The target is a bacterial type II toxin-antitoxin system toxin of the RelE/ParE family.

Target sequence: MVQVHISRPAEADLEHIFAVSLERWGEDGRARYLALVKAAFHAIASDPKGPTTRDRSALLAGTRSLHLRHVPGDHRVRDPVHVIFYRAGRASVEIVRVLHERMDPGDHLPRPSSRRRARRR

Starting nanobody (VHH), numbered sequentially along the chain: EVQLVESGGGLVQPGRSLTLSCAASGFGIFASAVGWYRQAPGKQRELVAAIDGGKITYADSVKGRFTISRDNAKNSIYLQMNSLRPEDTALYYCAALHLLIDKTYWGQGTQVTVSS

Modelled complex:
């Protein structure tokens, strides 16, 4: 099982997700969703290219995703709506984003790394 | 990179108040169990106060005098210390257990000295 690292953007995604969960369903709902996300990270770390994951290289090279609905076990979360985007290396997995299933991931994934690539403002 | 940075310690007279702050960077504290610990000279480190989800816990020795809080928007944890006593003198550490990856982060500590 490889180490899991969470990117800064993914940390912000998770902060938002858990804040919404707390507001809508209280501490118990937040705790269940947190446990589901933790189980998803464990599944990714155990088998980064497992059958419930998807290749997302067309969006960003080396990127895969796992929809929370596909995480095994009874998490007592009805209809989870988030998708974890990650990159797997030999020693670690980096969680890149955690996005609502209705978002367009092309609008939210980081741009490919480049020394000459500059943002338009 | 992950950091917890404490501030607000100092030398104060008994009966006075201090507010400790802890700023977290590199991770979000919302998915963490967070707390304050202290270690007096010659003693083991002890829990002072913790927030885990909706539960707040205090050591018996500080109940009614200390209040822990967090501000998720500022990614910060606070300890309001009122009615300070000489036995509260210690190095105070901020700690966070990241619940998604089971990793504990510690600050470097801030000294609180309560002396006449």
């Amino acid at each position: 099982m490889v180490q899991v690292h969470i990117s800064r953007p993914a940390e912000a995604d998770l902060e938002h997700i858990f804040a919404v969960s707390l507001e809508r369903w209280g501490e118990d709902g937040r705790a269940r969703y947190l446990a589901l996300v933790k189980a998803a990270f464990h599944a990714i770390a155990s088998d980064p290219k497992g059958p419930t994951t998807r290749d997302r290289s067309a969006l960003l090279a080396g990127t895969r995703s796992l929809h929370l609905r596909h995480v095994p076990g009874d998490h007592r979360v009805r209809d989870p709506v988030h998708v974890i985007f990650y990159r797997a290396g030999r020693a670690s997995v980096e969680i890149v984003r955690v996005l609502h299933e209705r978002m367009d991931p092309g609008d939210h994934l980081p741009r490919p790394s480049s020394r000459r690539r500059a943002r338009r403002r | 990179e992950v950091q917890l940075v404490e501030s607000g310690g100092g030398l104060v007279q008994p009966g006075r108040s201090l507010t400790l702050s802890c700023a977290a960077s590199g991770f979000g504290i919302f998915a963490s169990a967070v707390g304050w610990y202290r270690q007096a000279p010659g003693k083991q480190r002890e829990l002072v106060a913790a927030i885990d989800g909706g539960k707040i816990t205090y050591a018996d020795s500080v109940k009614g005098r200390f209040t822990i809080s967090r501000d998720n928007a500022k990614n910060s944890i606070y300890l309001q210390m009122n009615s300070l006593r000489p036995e509260d003198t210690a190095l105070y550490y901020c700690a966070a257990l990241h619940l998604l990856i089971d990793k504990t982060y510690w600050g470097q500590g801030t000294q609180v000295t309560v002396s006449s």

All structures and binding outcomes here are computed rather than measured.

If you try F30H/G53R in the binder, what outcome would you anticipate? An improvement in predicted binding over the starting design. In CDR1, F30 rests against the target's F18, A19 and L22 and makes a backbone hydrogen bond to target R30. Histidine gives up L22 but keeps the other packing and still hydrogen-bonds to that arginine. In CDR2, the new R53 only grazes target E27. Elsewhere, binder L99 gains a backbone hydrogen bond to target K38, while binder G54 loses its own to E27. The edits come together, so neither can take the credit alone. This variant becomes the baseline, the design on which further edits are made.

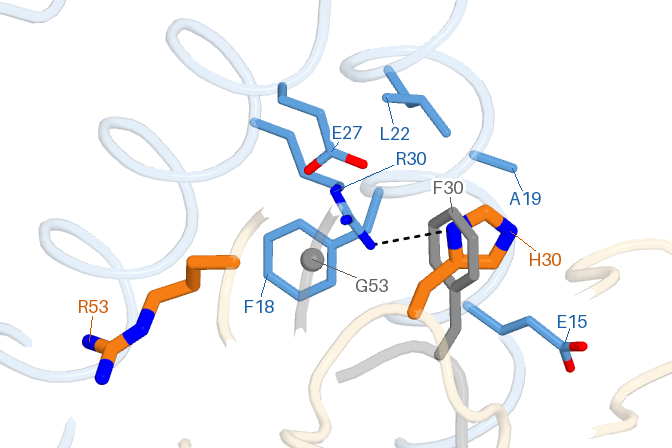
F30H/G53R near target E15, F18, A19, L22, E27 and R30, with old side chains in gray, new ones in orange and target residues in blue. Each close-up shows one of several predicted models, with close polar atoms joined by dashes; the text goes by what most predictions agree on, which may be fewer bonds.

Is binding impaired by D102S? Yes, it is predicted to be. Binder D102, in CDR3, forms a salt bridge with K38 on a target helix. Serine is shorter and uncharged, and it hardly reaches the lysine. Losing the charge pair is the likely cost, and the baseline keeps its aspartate.

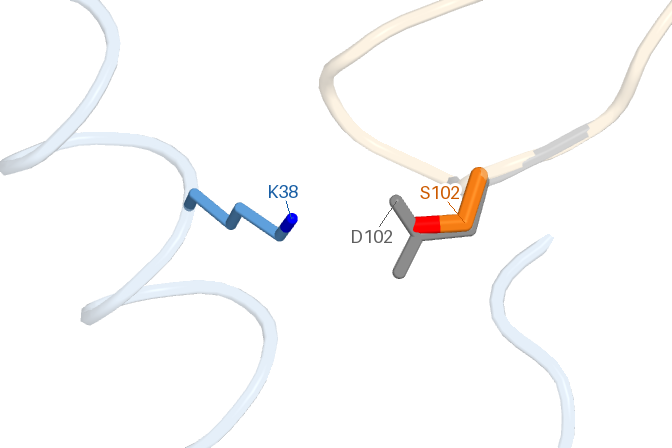
D102S beside target K38.

Is the I101A variant a stronger or weaker binder than the baseline? Weaker, by prediction. I101 in CDR3 lies against V4 and I6 on a target strand, and alanine's methyl group only skims them. The binder's neighboring L100 also loses contact with target L34. This nonpolar patch seems to need a side chain long enough to cover it, so I101 stays.

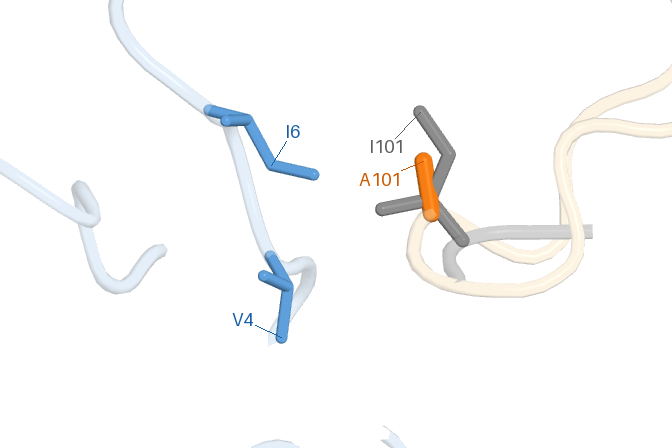
I101A with target V4 and I6.

Should you worry that D102F might wreck binding? Yes, binding is predicted to worsen sharply. Phenylalanine cannot make the CDR3 aspartate's salt bridge to target K38, and it puts a bulky nonpolar ring in place of a charge. The variant cannot be placed reliably on the target, so its contacts are unknown, but that bulk may be why it fares worse than serine. The edit is dropped.

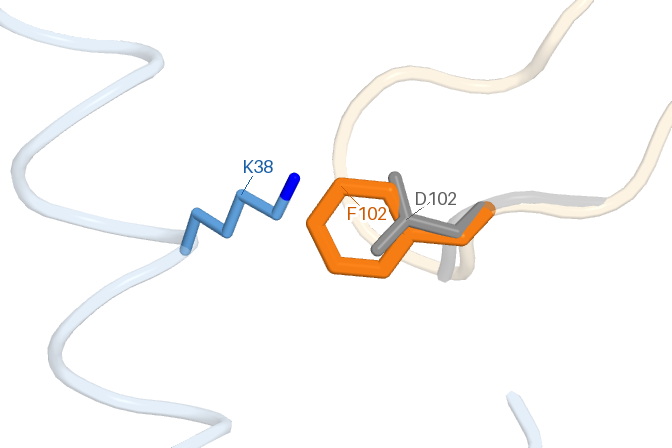
D102F laid onto the earlier design's pose, beside target K38.

True or false: the G26K variant and the baseline bind about equally? False; the variant is predicted to bind far worse. G26 in CDR1 only brushes target R8, and the lysine variant has no dependable bound model, so contacts do not explain the drop. A positive charge near R8 may be repelled, or the loop may need glycine's backbone freedom. G26 is retained.

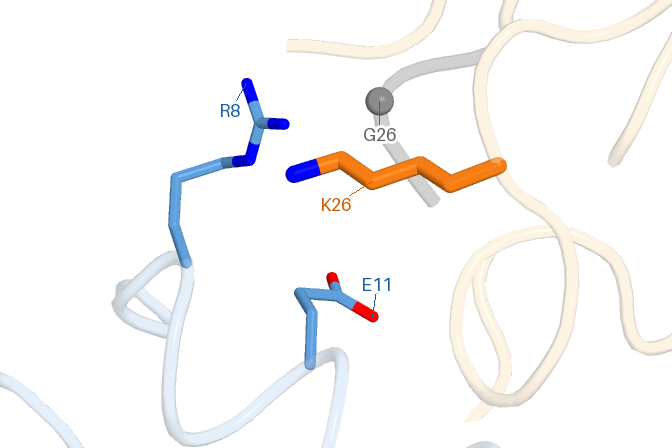
G26K superimposed on the earlier design's pose, near target R8 and E11.

What would you expect from putting L100W into the binder? A large decline in predicted binding. L100 of CDR3 nestles among the target's L14, F18, L34, V37, K38 and F41, a mostly hydrophobic pocket formed by helices. With tryptophan, no convincing bound arrangement emerges. Tryptophan is also hydrophobic, so the probable trouble is the size and rigidity of its rings. The baseline is unchanged.

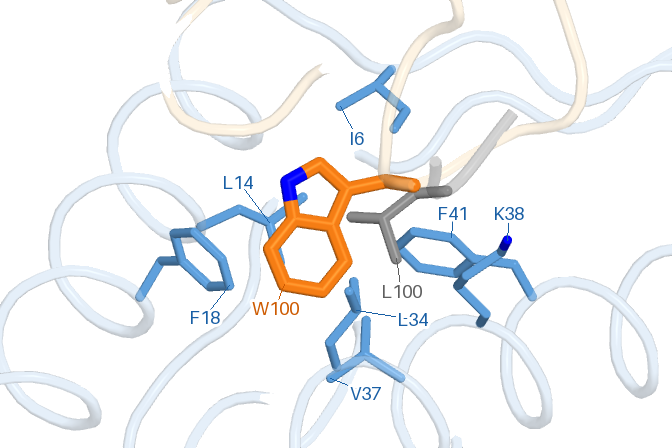
L100W among target I6, L14, F18, L34, V37, K38 and F41.

Does G28R impair binding? Not at all; predicted binding is enhanced. G28 in CDR1 scarcely meets target E15, whereas arginine forms a salt bridge with it and lies against target E11. These glutamates sit about a helical turn apart, an acidic patch well suited to a long, positive side chain. The gain apparently outweighs the loss of binder H30's packing with target A19, binder H98's hydrogen bond to E11 and binder L99's backbone hydrogen bond to target K38. The baseline now carries G28R/F30H/G53R.

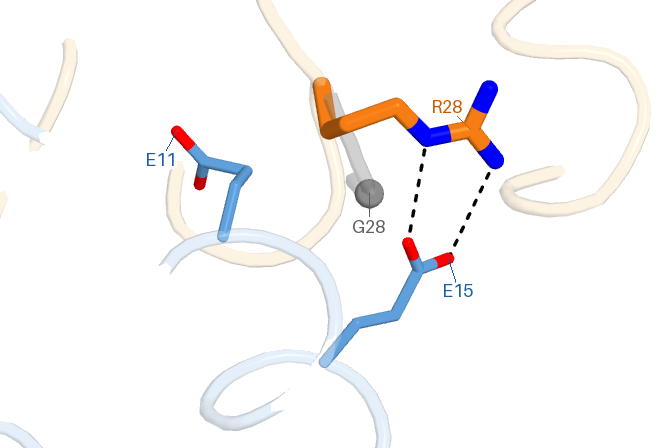
G28R with target E11 and E15.

Does the D102W variant bind more strongly or more weakly than the baseline? Much more weakly, according to the prediction. The edit removes the CDR3 charge that pairs with target K38, and the variant's position on the target is uncertain. As with phenylalanine, a large aromatic group seems a poor substitute for a small acid here. D102 remains.

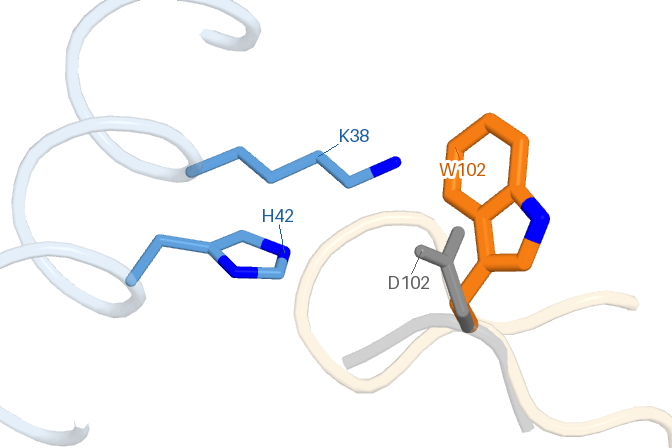
D102W laid onto the earlier design's pose, near target K38 and H42.

Is there reason to fear that G54H harms binding? Yes, binding is expected to worsen. In the model of the current baseline, G54 of CDR2 makes a backbone hydrogen bond to target E27. Histidine leans against E27 instead, and the bond is gone. Glycine may permit a backbone shape or a close approach that a side chain hinders, so the baseline keeps it.

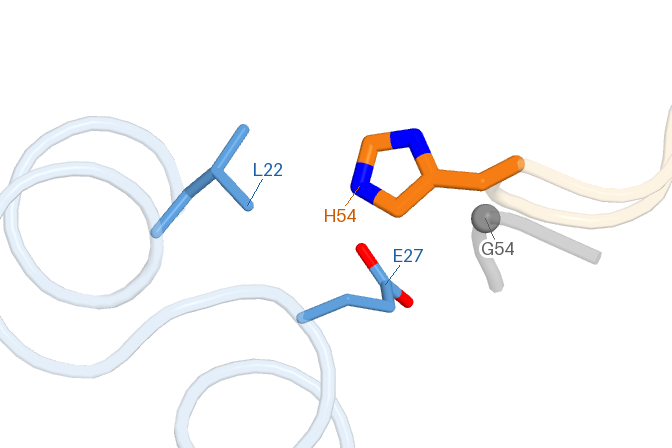
G54H near target L22 and E27.

Suppose someone claims that the L99I variant and the baseline bind about equally. Is that true? No; the variant's computed binding is far worse. L99 in CDR3 sits against target L34, while the isoleucine variant yields no trustworthy complex whose contacts could explain the result. The residues are isomers, but isoleucine branches closer to the backbone, which might disturb the loop that also presents L100 and I101. Leucine stays.

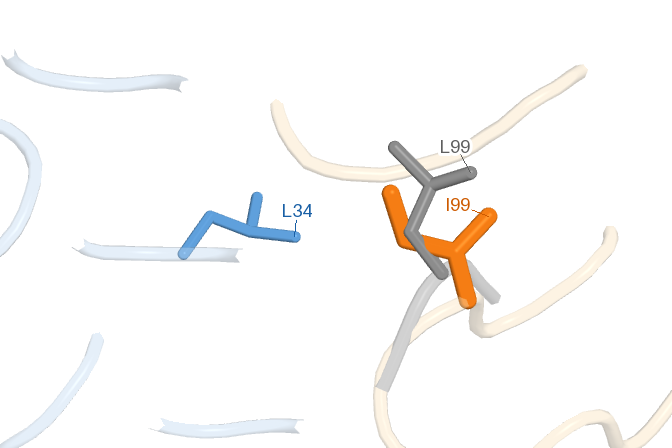
L99I beside target L34.

If you make the edit H30F, what happens to binding? It is predicted to improve. Binder H30 hydrogen-bonds to target E11, contacts target L14, E15 and F18, and makes a backbone hydrogen bond to target R30. Restoring phenylalanine to CDR1 turns the E11 bond into packing and keeps the rest, although binder L100 loses touch with F18. The less polar ring plausibly suits L14 and F18 better. This casts doubt on histidine's part in the earlier F30H/G53R gain, though the arrival of binder R28 has since changed its surroundings. The baseline becomes G28R/G53R.

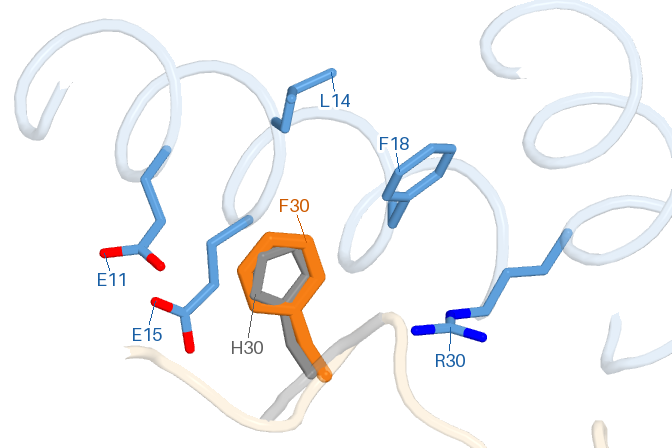
H30F among target E11, L14, E15, F18 and R30.

Does binding suffer with F30R? Yes, and the predicted damage is severe. The ring of binder F30 covers target L14 and F18 as well as E11 and E15. Those glutamates might look inviting for arginine, but the variant settles into no reliable bound position. The likeliest reading is that this CDR1 site needs a ring against the nonpolar residues and tolerates a charge there poorly. F30 is kept.

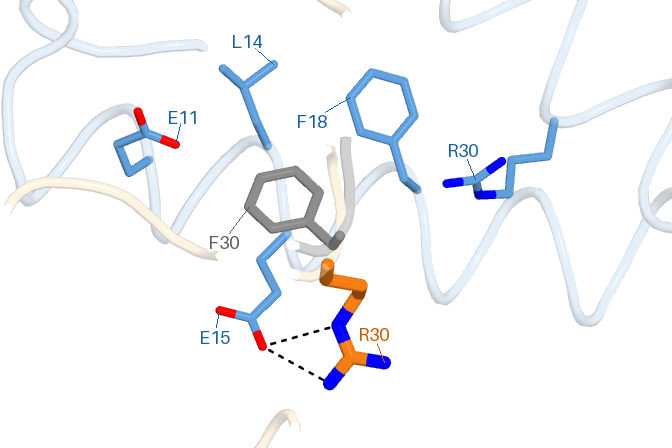
F30R in the binder, with target E11, L14, E15, F18 and R30.

Is the R28I variant stronger or weaker than the baseline? Its modelled binding is far weaker. Isoleucine keeps this CDR1 position's backbone hydrogen bond to target E11 and packs against target L14, E15 and F18, but the salt bridge to E15 disappears. Binder L99 gains a backbone hydrogen bond to target K38, while binder F30 and R53 lose their packing with target E11 and A31, respectively. New nonpolar contact apparently cannot make up for the charge pair, and R28 stays.

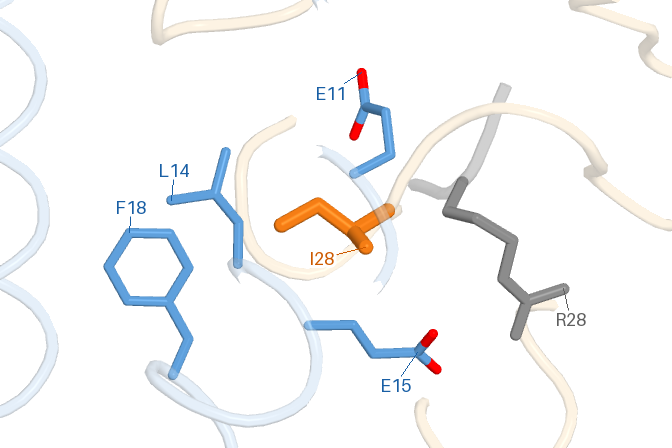
R28I with target E11, L14, E15 and F18.

Should the edit L99E worry you? Yes, binding is predicted to decline. The CDR3 glutamate makes a backbone hydrogen bond to target K38 but gives up leucine's contact with target L34, and binder R53 comes away from target A31. No salt bridge forms despite the nearby lysine, so the edit seems to trade useful hydrophobic packing for an unpaired charge. It is not carried forward.

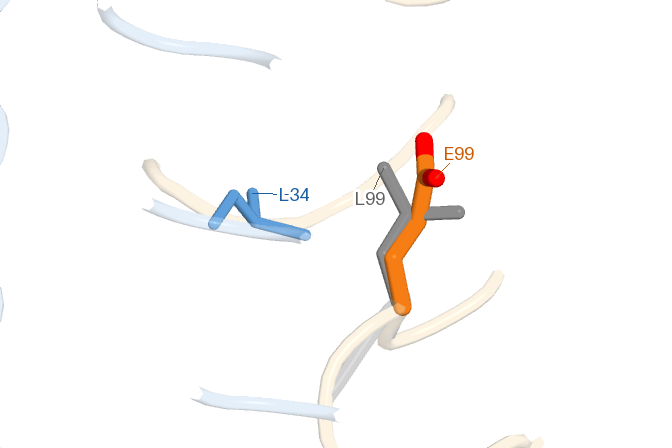
L99E beside target L34.

True or false: R28T leaves binding about level with the baseline? False; predicted binding is much worse. Threonine preserves the backbone hydrogen bond to target E11 and still touches target E15, but it cannot form a salt bridge. Contacts shift across CDR1: binder F27 meets E11, binder A31 meets target F18, and binder F30 gains target A19 while losing E11 and L14. Binder R53 also leaves target A31. Together with the glycine and isoleucine results, this points to the value of arginine's reach and charge, and the baseline holds.

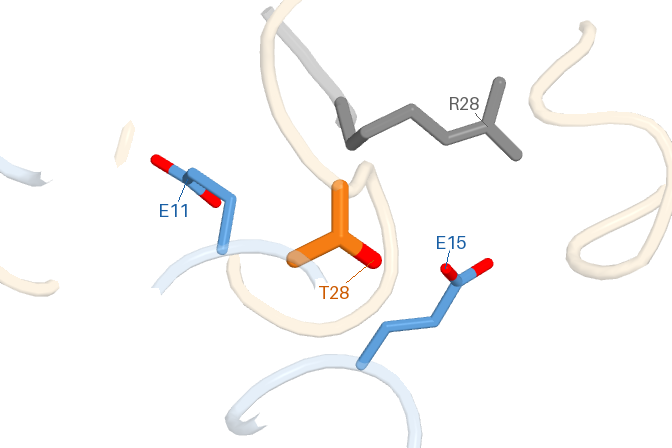
R28T with target E11 and E15.

What outcome would you anticipate for L100Q? A steep fall in predicted binding. In the current baseline, this CDR3 leucine is surrounded by target I6, L34, V37, K38 and F41. Glutamine is of broadly similar size, but its polar amide would probably be costly to bury there. The variant's binding geometry is unresolved, so this remains an inference. Set beside L100W, it suggests that the pocket selects for both size and hydrophobicity. L100 remains.

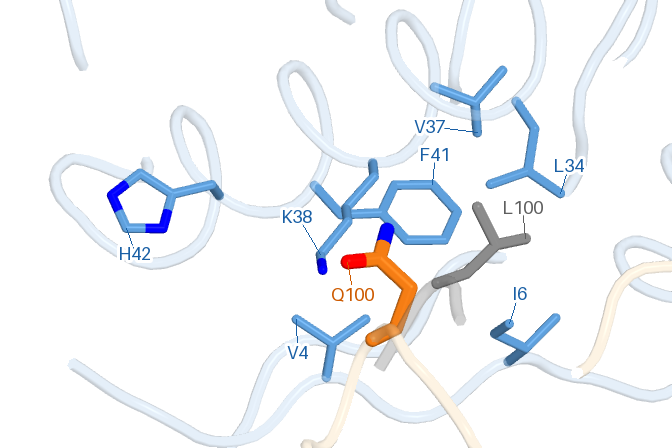
L100Q overlaid on the earlier design's pose, among target V4, I6, L34, V37, K38, F41 and H42.

Is binding impaired by F30H/D102E? Yes, heavily, in the prediction. In CDR1, histidine loses phenylalanine's packing with target E11 but keeps its other contacts. In CDR3, glutamate retains the salt bridge to target K38 and also lies along that lysine. Binder L100 regains target F18, and binder R53 loses target A31. These modest shifts do not explain so large a drop. Histidine has already fared worse than phenylalanine alongside binder R28, but D102E is not tested alone, so its share is uncertain. Neither edit is adopted.

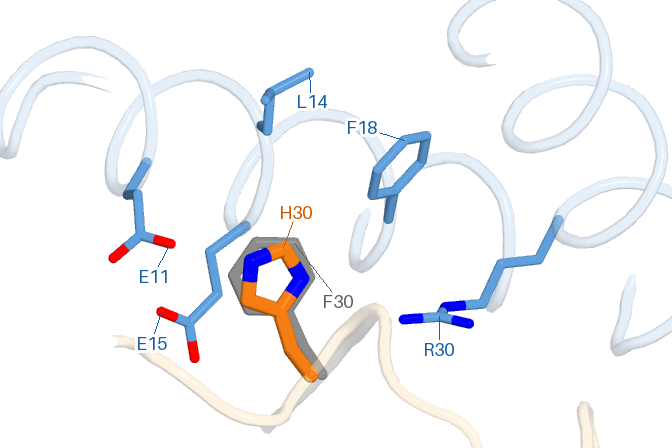
F30H among target E11, L14, E15, F18 and R30.

Is the G54Y variant a stronger or weaker binder than the baseline? It is predicted to be far weaker. G54 in CDR2 now makes only glancing contact with target E27, and tyrosine packs against that glutamate, so no lost contact accounts for the result. As with histidine, a ring may crowd this spot or restrict a turn that relies on glycine. G54 stays.

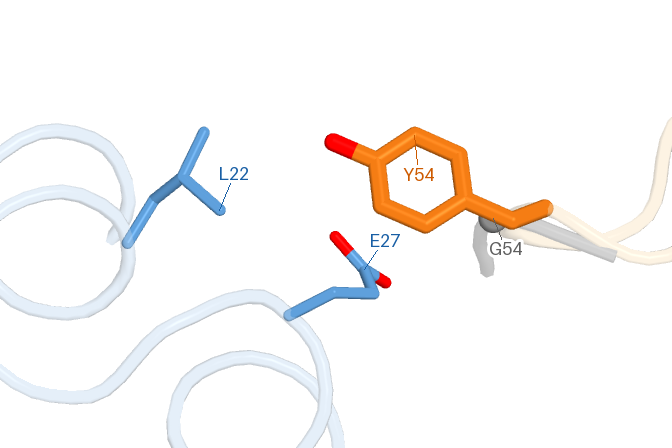
G54Y near target L22 and E27.

The best design overall is G28R/G53R, with the original phenylalanine back at position 30. It is predicted to bind far better than the starting nanobody, and its interface is modelled with confidence.

Final sequence: EVQLVESGGGLVQPGRSLTLSCAASGFRIFASAVGWYRQAPGKQRELVAAIDRGKITYADSVKGRFTISRDNAKNSIYLQMNSLRPEDTALYYCAALHLLIDKTYWGQGTQVTVSS

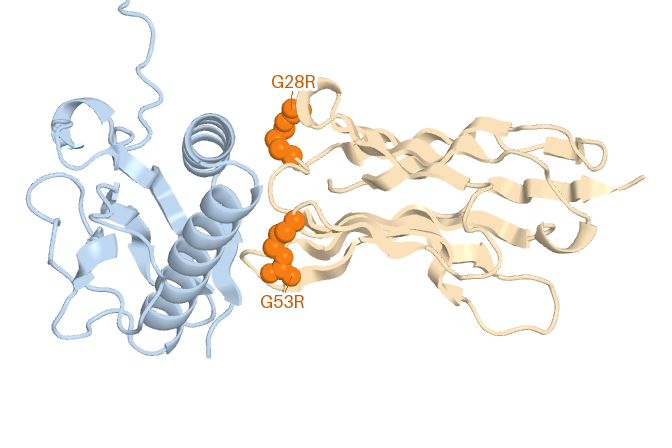
The whole final complex, with the target in pale blue, the binder in pale orange and the G28R and G53R side chains as orange spheres.

Against this target, the predictions favor a hydrophobic center flanked by salt bridges. In the binder's CDR3, that means leucine at 99 against target L34, leucine at 100 in the pocket of target I6, L34, V37, K38 and F41, isoleucine at 101 over target V4 and I6, and aspartate at 102 paired with K38. In CDR1, they favor arginine at 28 for the target's acidic E11 and E15, and phenylalanine at 30 against target L14 and F18. In CDR2, arginine at 53 rests on target A31, though its own contribution is never isolated.

The predictions disfavor removing the charge at binder position 28 or 102, putting a charge at 30 or 99, shortening 101, and making 100 bulky or polar. Even moving the side-chain branch at 99 is costly. They also favor leaving the binder's glycines at 26 and 54 in place: these make little contact with the target, yet every replacement tried lowers predicted binding.